# Mutating a nanobody against quinoa S-protein homolog 1-like

The starting design was a 118-residue nanobody modelled against S-protein homolog 1-like from Chenopodium quinoa.

Target sequence: MGWSFLPGQYSVEVVNGLATMDILDIHCKKSGFKSKDLEISHIPGNGNYSWTFNTSIVKSMSYECNLTWPNHGHLSFTAFEDNKIFVDDYCGGRHCSWKATDSGIYLYNIKHRNFTFVTTWYKYLYTEVSCKLGNYY

Starting nanobody: QVQLVESGGGLVQPGGSLRLSCVASGFTSSIFSMNWFRQAPGKEREFVAGVSSLSGRTYYADSVKGRFTVSRDDAKNTVYLQMNSLKPEDTGVYYCKRSGLTTDDNLWGQGTQVTVSS

Predicted starting complex, target first:
């Protein structure tokens, strides 16, 4: 017992665990207090993308991220939320570690030492996207 | 698609009680909490209470501990906020928020007004 959210320094890491070793594109945005676009970055196979930030008890914030697996698909996830339940029950600590795999994305719980499956890749439907967008280049 | 519908707000005298309801249609296993937030005029939206999907544990802002109780009825897909000993500073629009691990899991309700005045 004794679950609590403590304002302070936190970190998020996103690990590229694709068996194919393909490079992933990641694009994260901070929402809420002092919003910020972290810009697109590339995660090589077996690499990671991480950042450190401070939270406040007074004003809430979150990070929302998109992963793009070129020619395969994309997914979106809440990489961090300033929420006692997320921190205590899902992240399990001050370091939230995400792992992308061929089957989708997982969140590691540092306290319980296990992974939670979050979502799969949404496959590119090239024909649908191409038909809707292709005539505007 | 999935919607959050709040109800139960109104005008109440100081010391009174209200019970807010939030009906959450749709289910996903990636939802980690159901939460209540409030926003007073001229202020930022603030956390009030939440309940974990994993553990069932409840969490409260210090300003409402001992006066407010959050609960769930899973059979009705409904989250409640029982508000007792209401004070004028509890006045504001109360929002239900579904929090989850995917972007699509995160939804806000439209809000319900709570006014505490003589």
């Amino acid at each position: 017992m004794g679950w609590s959210f403590l304002p302070g320094q936190y970190s998020v890491e996103v690990v590229n665990g694709l068996a194919t070793m393909d490079i992933l594109d990641i694009h994260c945005k901070k929402s809420g207090f002092k919003s910020k676009d972290l810009e697109i970055s590339h995660i090589p196979g077996n690499g990671n993308y991480s950042w450190t930030f401070n939270t406040s008890i007074v004003k809430s914030m979150s990070y929302e991220c998109n992963l793009t697996w070129p020619n395969h698909g994309h997914l979106s996830f809440t990489a961090f939320e300033d929420n006692k339940i997320f921190v205590d029950d899902y992240c399990g600590g001050r370091h939230c570690s995400w792992k992308a795999t061929d089957s989708g994305i997982y969140l590691y719980n540092i306290k319980h030492r296990n992974f939670t499956f979050v979502t799969t890749w949404y496959k590119y439907l090239y024909t649908e996207v191409s038909c809707k967008l292709g005539n505007y280049y | 698609q999935v919607q959050l519908v709040e109800s139960g707000g109104g005008l109440v005298q100081p010391g009174g009680s209200l019970r807010l309801s939030c009906v959450a249609s749709g289910f996903t296993s990636s939802i980690f909490s159901m939460n209540w937030f409030r926003q007073a005029p001229g202020k930022e939206r603030e956390f009030v209470a939440g309940v974990s999907s994993l553990s069932g544990r409840t969490y409260y802002a210090d300003s409402v501990k001992g006066r407010f109780t959050v609960s769930r009825d899973d059979a009705k897909n409904t989250v409640y906020l029982q508000m007792n000993s209401l004070k004028p500073e509890d006045t504001g629009v109360y929002y239900c928020k579904r929090s989850g691990l995917t972007t699509d899991d995160n939804l806000w309700g439209q809000g319900t007004q709570v006014t505490v005045s003589s």

CDR1 and CDR2 sat against the target helix carrying I85, D89 and Y90, while CDR3 ran alongside the strand carrying target T78. Numbering is sequential along each chain, not an antibody scheme, and residues are the nanobody's unless labelled as the target's.

All structures and binding effects here were computed rather than measured, and may be mistaken. Each variant was built on the baseline, the best design up to that point.

## N35→D, Y59→R, T103→V

N35 grazed target N83 and I85, Y59 lay against target W3, K84 and I85, and T103 hydrogen-bonded to target E64. The variant showed far poorer predicted binding and had no reliable pose. Putting arginine beside target K84 may have been unfavorable, but the mutations could not be separated.

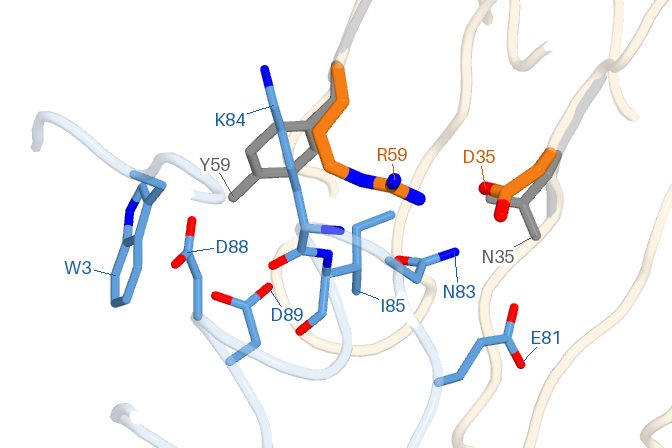
Y59→R and N35→D laid onto the earlier pose near target W3, N83, K84 and I85, with old side chains gray, new ones orange and target residues blue. Only one of the repeated predictions is pictured each time, with dashes for its possible hydrogen bonds; a bond that most other predictions lack is treated as absent in the text.

## I31→Y, Y59→F

I31 only brushed target Y90, while Y59 rested on target W3, K84 and I85. Predicted recognition of the target was far poorer than in the baseline, with no dependable placement. Either the added bulk at 31 or the missing hydroxyl at 59 could have been responsible.

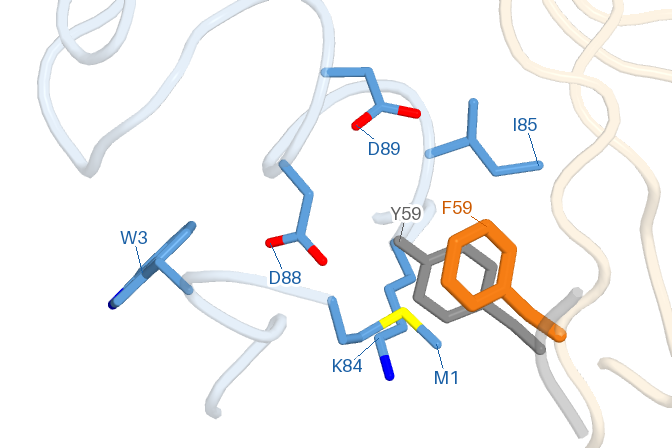
Y59→F near target W3, K84, I85 and D89.

## F32→Y, M34→I

F32 nestled among target E81, N83, I85, F86 and Y90, whereas M34 made no lasting contact. The interface was predicted to bind far worse, and its geometry was uncertain. A hydroxyl may have fitted poorly there, or the branched isoleucine may have disturbed the loop's support.

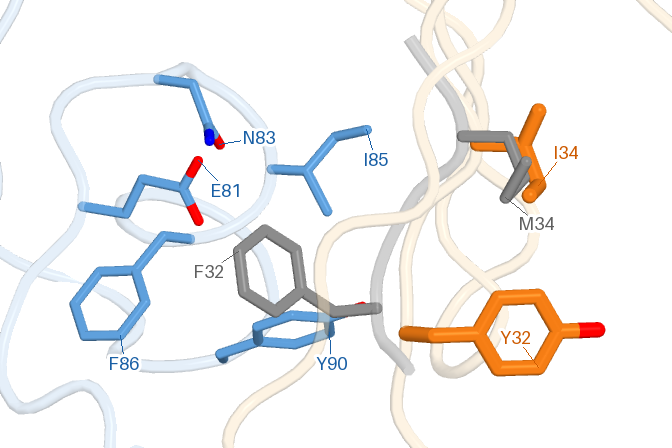
F32→Y and M34→I with target E81, I85, F86 and Y90.

## R57→S, L101→A

R57 touched target M1. L101 paired its backbone with target T78 and set its side chain against target F86, Y90, W98 and V118. This variant showed far weaker computed binding and no trustworthy pose. Alanine probably left that hydrophobic pocket underfilled, although R57→S could also have contributed.

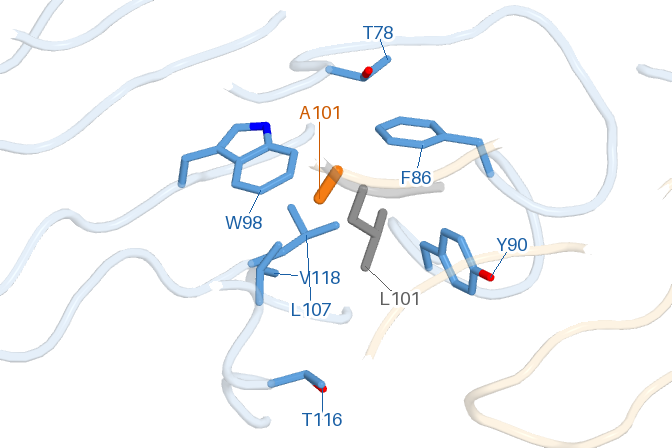
L101→A among target T78, F86, Y90, W98 and V118.

## F32→L, S53→A, T103→V

F32 contacted target I85, F86, Y90 and their neighbors, S53 skimmed target Y90, and T103 bonded to target E64. Modelled recognition fell far below the baseline, without a settled orientation. Losing the aromatic ring was one possible cause, though T103→V had now appeared in two losing combinations.

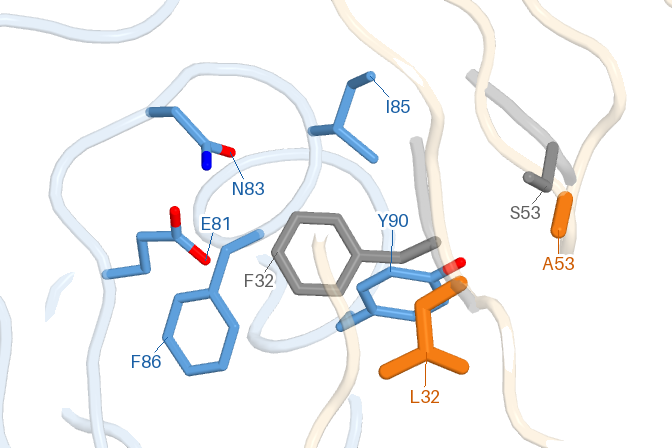
F32→L and S53→A near target I85, F86 and Y90.

## S52→I, Y59→D

S52 touched target I85 and hydrogen-bonded to target D89, and Y59 covered target W3, K84 and I85. The interface was expected to bind far worse, and no credible pose emerged. Removing a hydrogen-bond donor while adding negative charge plausibly suited target D89 badly.

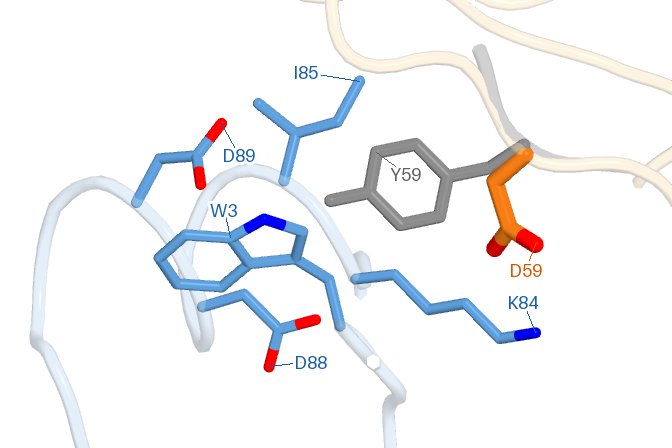
Y59→D laid onto the earlier pose near target K84, I85, D88 and D89.

## V51→Q, L54→I, G100→S

V51 was at the fringe of target I85, L54 leaned on target Y90, and the G100 backbone hydrogen-bonded to target T78. The variant showed far poorer predicted binding and could not be placed reliably. Serine may have restricted a backbone shape that glycine allowed, but no mutation was isolated.

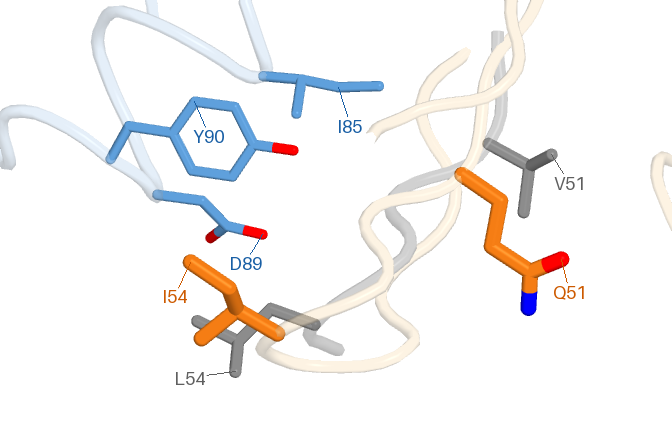
L54→I and V51→Q with target I85, D89 and Y90.

## L54→I, T103→P, N106→K

L54 lay on target Y90, while T103 and N106 hydrogen-bonded to target E64 and T78, respectively. Predicted recognition improved over the baseline, and all three mutations were carried forward.

I54 kept the contact with target Y90, K106 still bonded to target T78, and P103 rested against target S76, so the bond to target E64 was evidently dispensable. CDR1 also rearranged: F32 left target E81, N83 and I85, I31 reached target Y90 and T116, and S33 gained a backbone hydrogen bond to target Y90. Proline may have stiffened CDR3 helpfully, but the credit belonged to the combination.

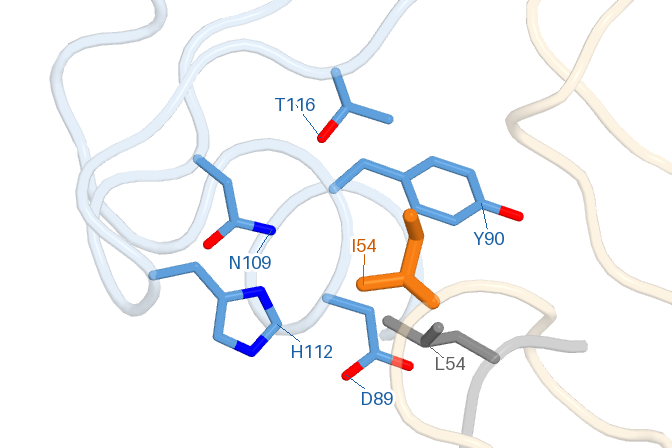
L54→I near target D89, Y90 and T116.

## F32→H, S33→D

Both old residues made backbone hydrogen bonds to target Y90, and S33 also touched target I85. The interface was predicted to bind far worse. Those contacts all survived, so they did not explain the loss. Partly burying a new charge beside target I85 might have been costly.

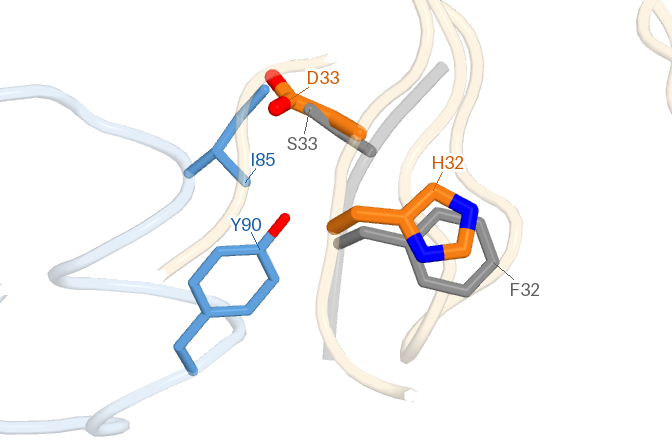
S33→D and F32→H beside target I85 and Y90.

## S30→N, M34→D, S55→G

S30 lightly touched target T116 and F117, M34 had no consistent partner, and S55 hydrogen-bonded to target D89. The variant showed better predicted binding and became the baseline.

N30 formed a backbone-to-backbone hydrogen bond with target F117, while D34 and G55 had no lasting target contact. I54 gained a contact with target T116 as I31 lost one. S52 lost its bond to target D89, but R57 formed a salt bridge there, despite approaching the positive target K111. The strand pairing and salt bridge probably outweighed the losses.

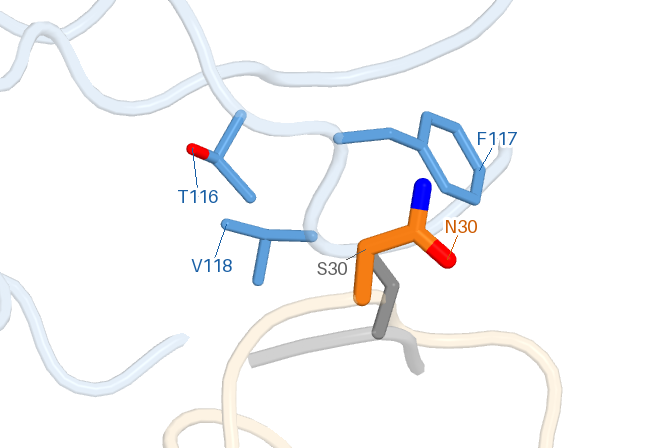
S30→N beside target T116, F117 and V118.

## I31→V, S99→D, T102→V

I31 pressed against target Y90 and V118, S99 grazed target Y90, and T102 lay on target V118 and T119. Computed recognition was far poorer than in the baseline, and the pose was unresolved. Shortening residue 31 while placing a charge near this hydrophobic patch may have weakened the fit.

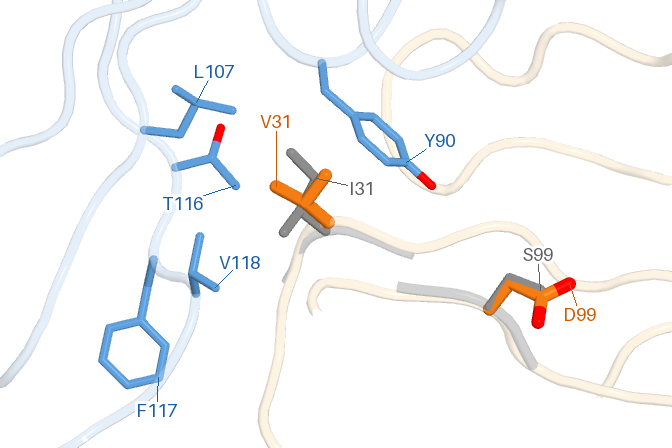
I31→V and S99→D laid onto the earlier pose near target Y90, L107 and V118.

## S29→I, R57→N, Y59→K

S29 touched target V118 and hydrogen-bonded to its backbone. R57 salt-bridged target D89, while Y59 now hydrogen-bonded to that same aspartate and touched target I85. The interface was predicted to bind far worse, with no convincing pose. Replacing polar anchors in both loops at once was the likely problem.

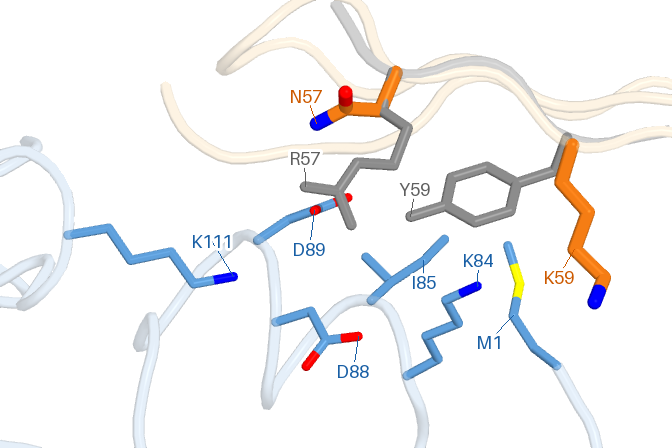
R57→N and Y59→K laid onto the earlier pose near target I85, D89 and K111.

## S53→T, G100→S

S53 had no persistent contact, and G100 only just reached target E81. The variant showed far poorer modelled binding and no reliable placement. The contacts offered little explanation, but G100→S had now featured in two large losses, consistent with CDR3 needing glycine's flexibility or small size.

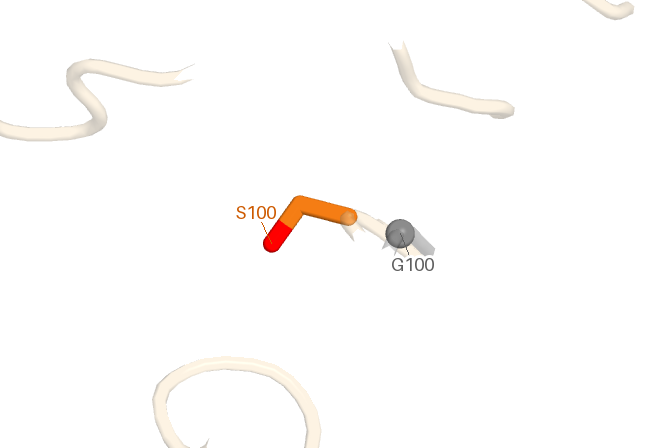
G100→S, with no target residue close enough to be drawn.

## I54→L, Y59→L

I54 spanned target D89, Y90 and T116, and Y59 touched target I85 and bonded to target D89. Predicted recognition was far poorer than in the baseline.

L54 retained only target Y90, and L59 lost steady contact altogether. N30 also lost its pairing with target F117, and I31 shifted from target V118 to T116. A looser hold on the helix may have spread to CDR1.

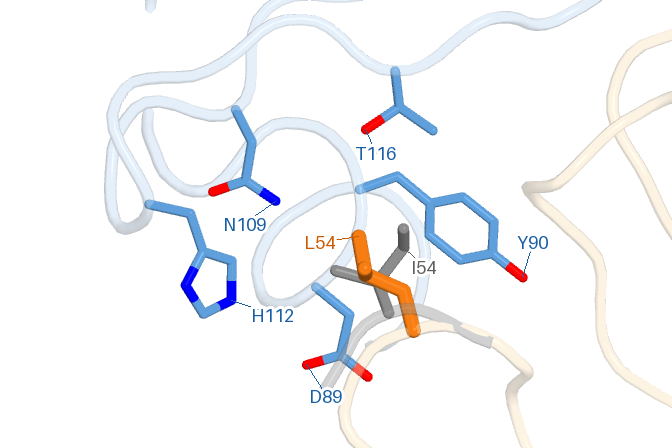
I54→L near target D89, Y90 and T116.

## T28→I, D104→S

T28 made glancing contact with target F117, and D104 had no regular partner. The interface was predicted to bind better, and both mutations were kept.

I28 settled against target F117, T119 and T120, and S52 regained its hydrogen bond to target D89. S104 still had no steady contact. The larger nonpolar side chain at 28 was the more visible explanation, although removing the charge at 104 might also have helped.

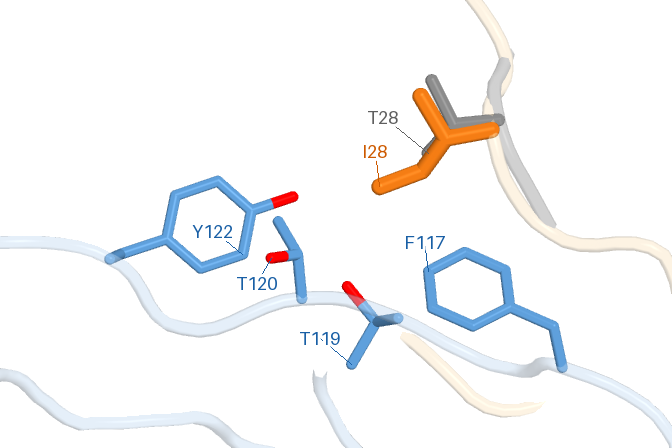
T28→I among target F117, T119, T120 and Y122.

## S52→A, R57→F, L101→N

S52 and R57 held target D89 by a hydrogen bond and a salt bridge. L101 paired with the target T78 backbone and contacted target F86, Y90 and W98. The variant showed far weaker predicted binding and no dependable pose. The chemistry looked mismatched at both sites, with nonpolar groups facing a carboxylate and an amide facing an aromatic pocket.

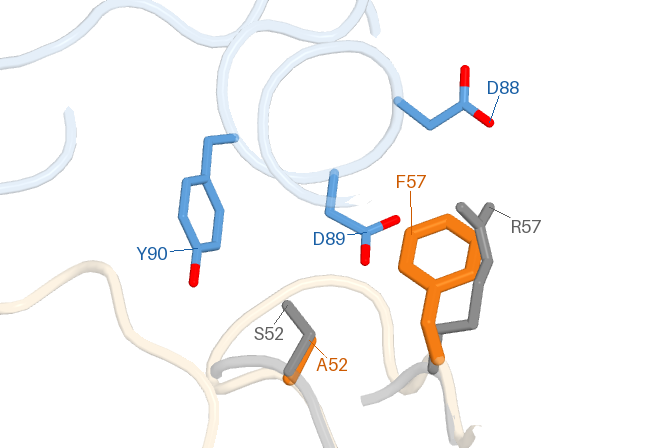
R57→F and S52→A laid onto the earlier pose near target D88, D89 and Y90.

## I31→L, Y59→R

I31 sat against target Y90 and V118, while Y59 lay along target K84 and I85 and bonded to target D89. Predicted recognition was poorer than in the baseline.

L31 added contacts with target L107 and T116, but R59 kept only target I85. F32 lost its backbone bond to target Y90, and I54 left target D89 and Y90. The extra strand contacts apparently did not compensate for losses along the helix.

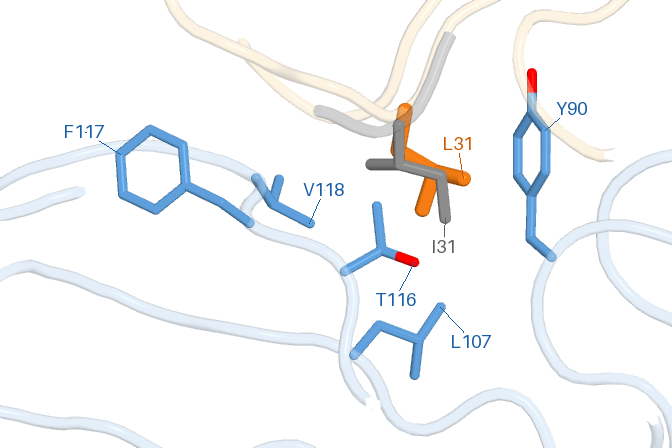
I31→L among target Y90, L107, T116 and V118.

## The best design

The best design carried T28→I, S30→N, M34→D, L54→I, S55→G, T103→P, D104→S and N106→K. Its interface was modelled with confidence, and its predicted binding was far better than the starting nanobody's.

Final sequence: QVQLVESGGGLVQPGGSLRLSCVASGFISNIFSDNWFRQAPGKEREFVAGVSSIGGRTYYADSVKGRFTVSRDDAKNTVYLQMNSLKPEDTGVYYCKRSGLTPSDKLWGQGTQVTVSS

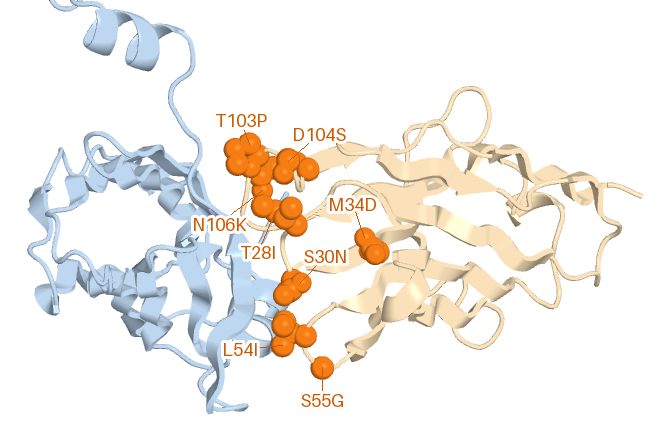
The whole final complex, with the target pale blue, the nanobody pale orange and side chains that differ from the start as orange spheres.

## What this target wants

Every mutation came in a combination, so these preferences are inferences. Along the target strand from T116 to T119, the predictions favored a hydrophobic I28, hydrogen bonds to the target backbone from S29 and N30, and I31 bridging target V118 and Y90. On the helix, they favored S52, R57 and Y59 as polar partners for target D89, with I54, F32 and S33 around target Y90. In CDR3, they favored L101 in the aromatic pocket of target F86, Y90 and W98, flanked by G100, T102 and P103.

The predictions argued against shrinking L101 or making it polar, stripping the donors around target D89, and replacing F32 or G100. They argued most consistently for keeping Y59, whose ring and hydroxyl served the helix together: every variant that replaced it was predicted to bind worse.